# Side-chain requirements of a minibinder for janus-B

The site on sex-regulated protein janus-B posed a mixed chemical problem: exposed tyrosines and valines, which offer nonpolar surface, lay beside basic side chains and loop backbone, which need polar partners when buried. A 92-residue minibinder approached it through its second and third helices. All structures and binding outcomes described here were computed, not measured.

Target sequence: MASLSTIKDVDIDPSGVFKYILIEATDKATRESKMIVRGYGKCPYHADILDSVKEKETKDSKFKCVGGGRINHDNDNKKILVYGYSVGYGKADHQITVDILKKDYPEYKIEFSDEGY

Starting binder: SKERLFSEIREVLEIQGNQFLRDLKREHGFSEEQMAEIKGRVIIYRIRYVESLQKEYELLKKKSEEEVLSQVREDVAEDLQLLREEILKLFQ

Structure prediction before any mutation:
Amino acid sequence: MASLSTIKDVDIDPSGVFKYILIEATDKATRESKMIVRGYGKCPYHADILDSVKEKETKDSKFKCVGGGRINHDNDNKKILVYGYSVGYGKADHQITVDILKKDYPEYKIEFSDEGY
Amino acid sequence: SKERLFSEIREVLEIQGNQFLRDLKREHGFSEEQMAEIKGRVIIYRIRYVESLQKEYELLKKKSEEEVLSQVREDVAEDLQLLREEILKLFQ
């Protein structure tokens, strides 16, 4: 019974501009992994997001931040833009983030920018 | 050293924060009372930025000081642009 199935692929604020991180979640027993997306306006910085994830999620998995950025979640127009980077953790592979987000937001226009800010 | 790096980061934040305040006052003519409130928000932002970024020091020390400062300047510019938008909604 894999603990990864209990971990949401996406948990982000419903609207606004906020920092996000791309996380590799690894099941401690099976060593299987998946990528997950987390971002919250209440977390002012990328490390705060990772701390929140480690506190909230199952202890049966490990969580490694593999980069960060920002998300502009324009709920009114059904658009998401993924961009930017984390000073500490670096730039996430935003294409991975977009691919994950499309599964949860199939009706949205979801794009990324690698041009810094 | 950690102390030297964060002294430089605090200086970057002070310079950008002060310019942000001057630009807002010049461009929008906020009252002295409004500017005092905005300044308070900027000061709180600077303090929290440093506190949170210190948590990432082990990652920062792997980068050159100039690379870190350049990225901080860009990151802060984006934060201040978002703050500007928030302030304009609240006060105009």

Each variant was compared with the working design, the best obtained up to that point. Mutations always refer to the binder.

## Helix 3 and the target's tyrosine-bearing loop

In silico, the R48F+E74I+D75F variant's affinity declined sharply relative to the starting design, and no reliable pose emerged. Binder Asp75 had formed salt bridges with target Lys19 and Arg70, and binder Glu74 a hydrogen bond with target Tyr85. Nonpolar replacements could supply neither, which probably contributed.

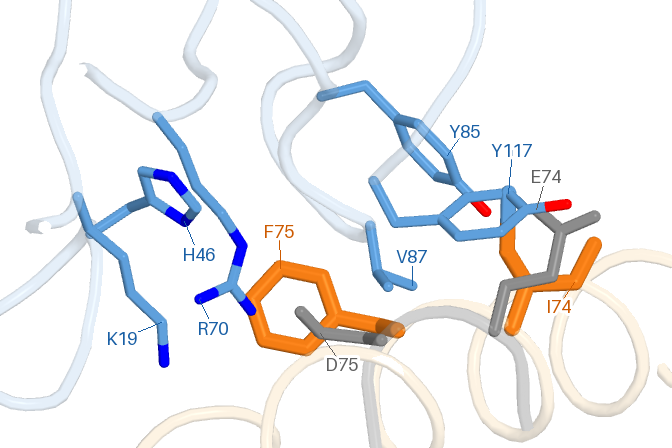
D75F and E74I near target Lys19, Arg70 and Tyr85, with old side chains gray, new ones orange and target residues blue. These views use one predicted model apiece and draw its polar contacts as dashes; the text counts only contacts that most of the models share.

The modelled interface after E56Q+Q71L+E74G was plausibly more stable, and this variant became the working design. On helix 3, Leu71 kept glutamine's packing against target Tyr85 and Val87 and added a main-chain hydrogen bond to Tyr85, while neighbouring Val72 reached target Val87. This closer nonpolar fit may have outweighed the hydrogen bonds lost at binder positions 56 and 74.

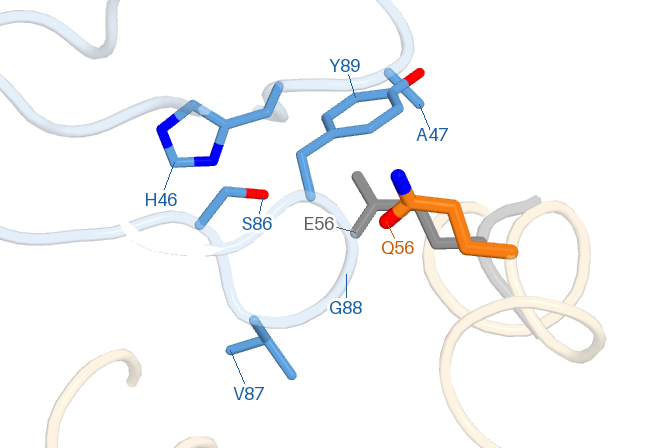
E56Q beside target Ala47, Gly88 and Tyr89.

With L59N+E78D+Q81R, the binder was predicted to hold the target far more loosely. Binder Asn59 largely lost leucine's packing on target Gly88 and Tyr89. Binder Asp78 traded a hydrogen bond to target Tyr83 for a salt bridge with Arg70, and binder Arg81 only grazed that tyrosine. No mutation could be singled out.

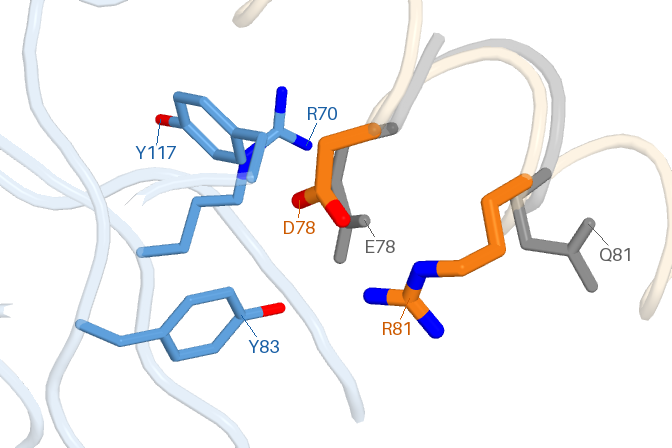
E78D and Q81R near target Arg70, Tyr83 and Tyr117.

When S70A+L71N+L82A was introduced, predicted binding fell steeply, leaving no dependable pose. Binder Ser70 had been peripheral, but the leucines had covered target Tyr85 and Val87 (position 71) and Val17 (position 82). A polar amide and a small methyl group were probably poor substitutes.

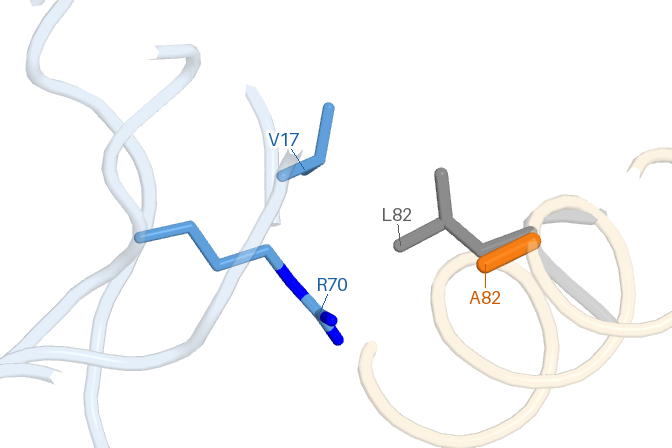
L82A near target Val17 and Arg70, with the variant laid onto the earlier design's pose.

## The acidic residues and the helix 2 face

The R48G+D75E+Q81R variant's computed affinity improved, and it became the working design. Binder Glu75 gave up aspartate's salt bridges but gained hydrogen bonds to target Tyr85 and the Val87 backbone, and packed on Tyr117. Its extra methylene plausibly brought the loop within reach, although the mutation was not tested alone. Binder Gly48 shed most contact with target Tyr45, and binder Arg81 remained marginal.

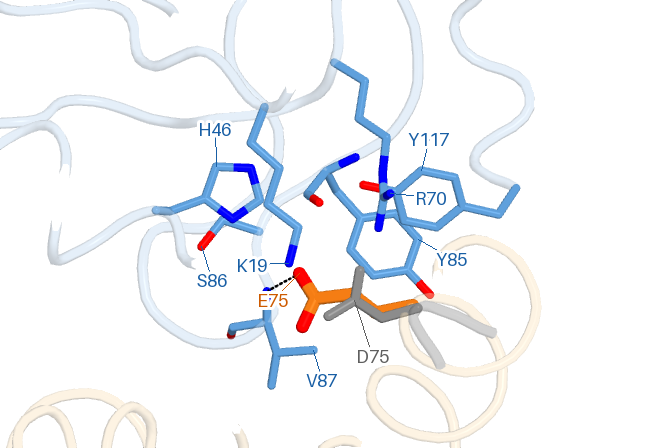
D75E among target Lys19, Arg70, Tyr85, Val87 and Tyr117.

After Y49F+E75D+D79Q, the predicted interface was much less stable and could not be placed with confidence. The binder's shortened residue 75 may no longer have reached the Val87 backbone of the target, while neutral Gln79 could not reproduce aspartate's salt bridges with target Lys19 and Arg70.

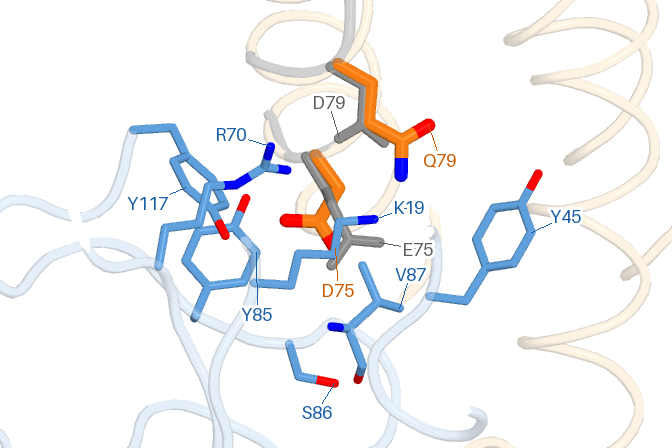
E75D and D79Q near target Lys19, Arg70 and Val87, with the variant laid onto the earlier design's pose.

Carrying Y45L+S52T+K63V, the binder was expected to bind far more loosely, with no credible pose. Binder Tyr45 and Ser52 had both contacted the target's own Tyr45, whereas binder Lys63 was peripheral. Branching at the β-carbon, as in threonine, can strain a helix, but these modest contacts did not explain so large a loss.

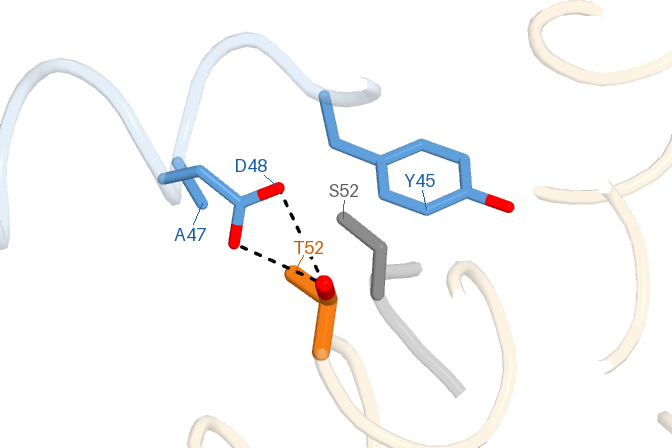
S52T near target Tyr45, Ala47 and Asp48.

On introducing L53M+L59A+D79E, modelled binding declined markedly. Binder Met53 still packed on target Val87, but binder Ala59 scarcely reached the loop. Binder Glu79 paired with target Arg70 but not Lys19, and binder Glu75 lost its hydrogen bond to the target's Val87 backbone. Retaining the charge at position 79 thus did not preserve the network.

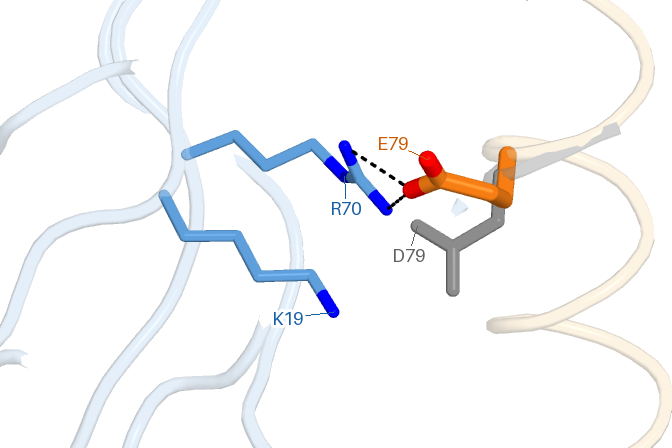
D79E beside target Lys19 and Arg70.

In silico, the Y49F+K63Q+D79N variant's affinity dropped far below that of the working design, and its pose was unresolved. Binder Asn79 matched aspartate in size but lacked the charge suited to target Lys19 and Arg70. Binder Tyr49 had hydrogen-bonded to target Tyr45 through the main chain, so losing its hydroxyl was a less obvious cause.

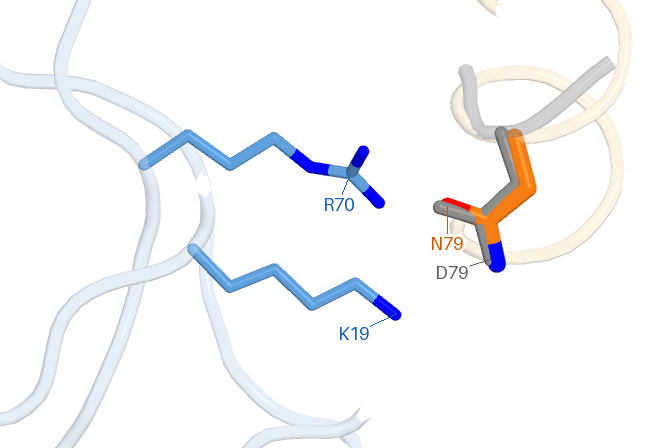
D79N near target Lys19 and Arg70, with the variant laid onto the earlier design's pose.

## Packing around the target's valines and tyrosines

The computed interface after L53I+S70I+L82M was plausibly less stable. Binder Ile53 still met target Val87, binder Ile70 stayed at the margin, and binder Met82 touched target Arg70 as well as Val17. The contacts did not account for the decline.

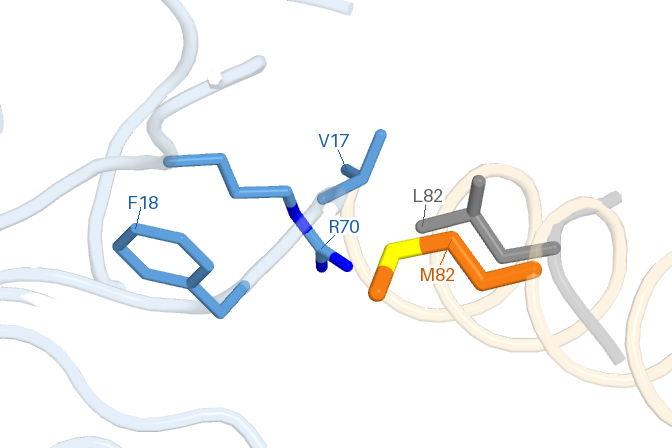
L82M near target Val17, Phe18 and Arg70.

With S52F+Q56F+D79W, the binder was predicted to bind much more weakly and had no trustworthy pose. Large rings replaced binder residues lying against target Tyr45 and Tyr89 and removed the carboxylate facing target Lys19 and Arg70. Crowding, lost charge or both could have been responsible.

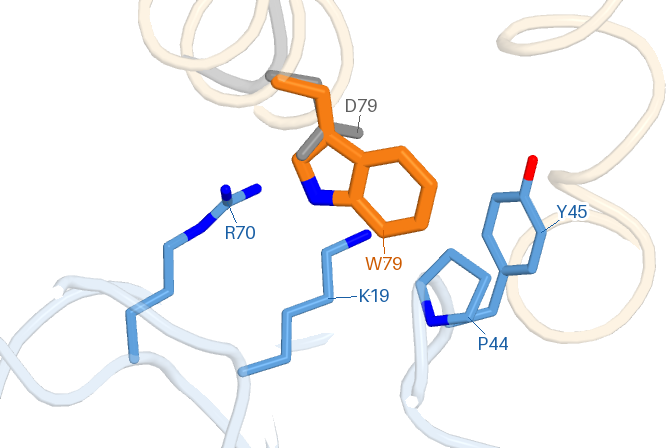
D79W near target Lys19 and Arg70, with the variant laid onto the earlier design's pose.

When L71M+E75A+E78D entered the working design, predicted binding declined severely. Binder Met71 preserved leucine's contacts, but binder Ala75 lost glutamate's hydrogen bonds and most of its packing. Binder Asp78 retained only its contact with target Tyr117. Truncating the central residue 75 seemed the likeliest cause.

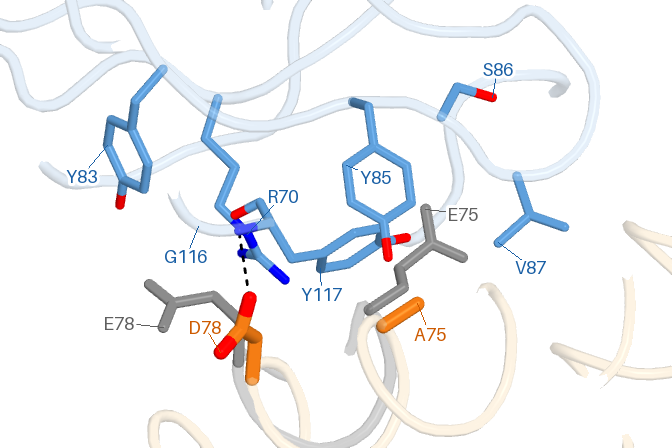
E75A and E78D near target Arg70, Tyr83, Tyr85, Val87 and Tyr117.

The L59H+L71F+V72A variant's computed affinity fell substantially. Binder His59 packed much as leucine had, but binder Phe71 and Ala72 largely released target Val87. Binder Glu75, although unchanged, lost its hydrogen bonds to target Tyr85 and Val87, suggesting that nearby aliphatic packing had helped to position it.

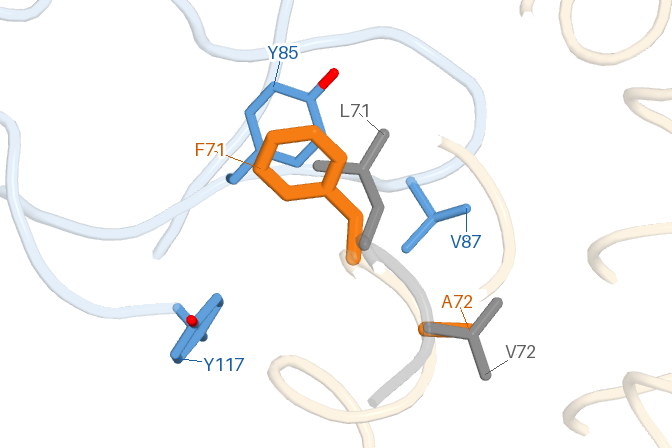
L71F and V72A beside target Tyr85, Val87 and Tyr117.

## The flanks of the interface

After L53I+D79E+L82Y, the modelled interface was far less stable, with no convincing pose. As before, a longer acid at binder position 79 may have fitted target Lys19 and Arg70 poorly, and tyrosine may have been too bulky against target Val17. The share due to binder Ile53 was unknown.

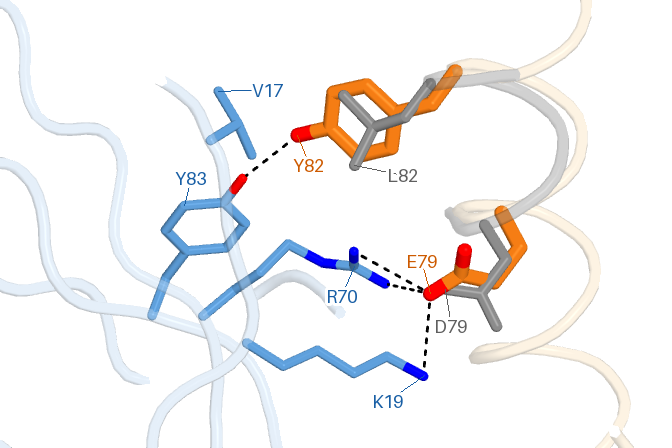
D79E and L82Y near target Val17, Lys19, Arg70 and Tyr83.

Bearing Y49E+K63L+E78D, the binder was expected to hold the target much more loosely. Binder Glu49 lost the packing and hydrogen bond that tyrosine had made with target Tyr45, a plausible cost, while binder Leu63 stayed peripheral. Binder Asp78 exchanged its contacts with target Tyr83 for a salt bridge to Arg70, and binder Glu75 lost its bond to the target's Val87 backbone.

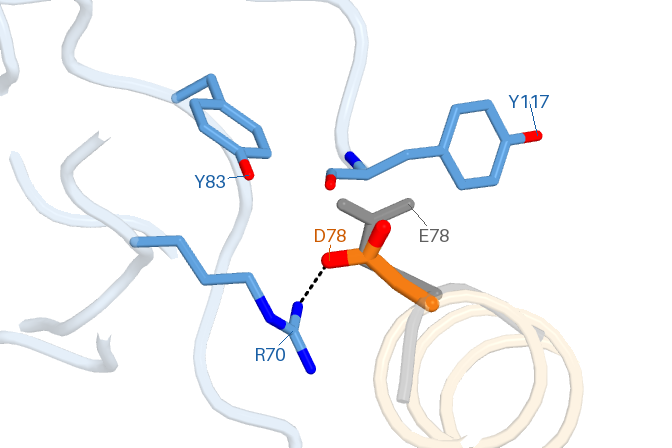
E78D beside target Arg70, Tyr83 and Tyr117.

When G29S+L59N+E78D was introduced, predicted binding improved, and the variant became the working design. Binder Asn59 replaced leucine's packing with a hydrogen bond to the backbone of target Gly88, and binder Asp78 formed a salt bridge with target Arg70. Binder Ser29 made no persistent contact. L59N and E78D had earlier appeared together in a much poorer variant, without that hydrogen bond, so their value apparently depended on the surrounding sequence.

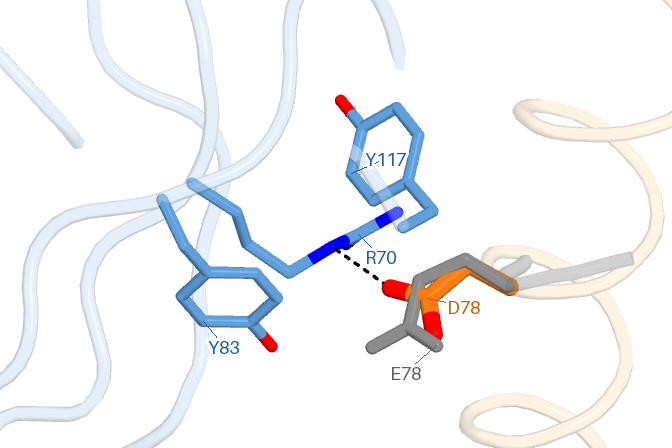
E78D in this variant, with target Arg70, Tyr83 and Tyr117.

## What the target asks of a binder

This last working design was the best overall, with a confidently modelled interface and predicted binding far better than at the start. It carried G29S+R48G+E56Q+L59N+Q71L+E74G+D75E+E78D+Q81R.

Final binder: SKERLFSEIREVLEIQGNQFLRDLKREHSFSEEQMAEIKGRVIIYRIGYVESLQKQYENLKKKSEEEVLSLVRGEVADDLRLLREEILKLFQ

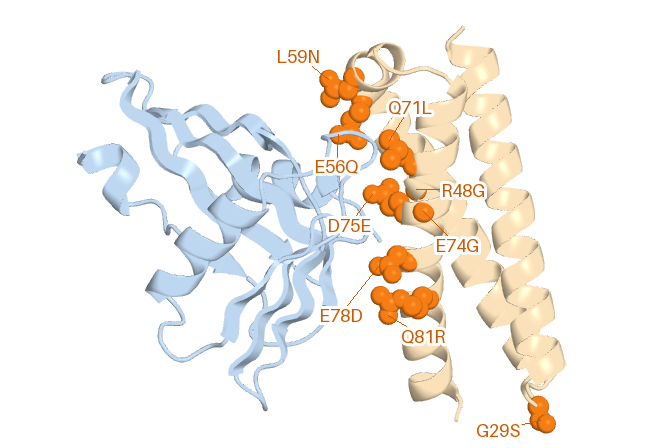
The final complex, with the target pale blue, the binder pale orange and side chains that differ from the start as orange spheres.

Because mutations were always combined, preferences at single positions remained inferences. The predictions favored aliphatic binder residues around the target's Tyr85 and Val87, namely Leu53, Leu60, Leu71 and Val72, with binder Glu75 long enough to hydrogen-bond to that loop. At the target's basic patch they favored Asp79, pairing with Lys19 and Arg70, supported by an acid at binder position 78. On the flanks, binder Leu82 suited target Val17, and binder Tyr45, Tyr49 and the small Ser52 suited target Tyr45. Binder position 59 accommodated either leucine packing or, in the right background, an asparagine bonding to the target's Gly88 backbone.

The predictions disfavored variants that neutralized or lengthened binder Asp79, shortened Glu75, trimmed the packing around target Val87, or put large rings in place of the binder's polar interface residues.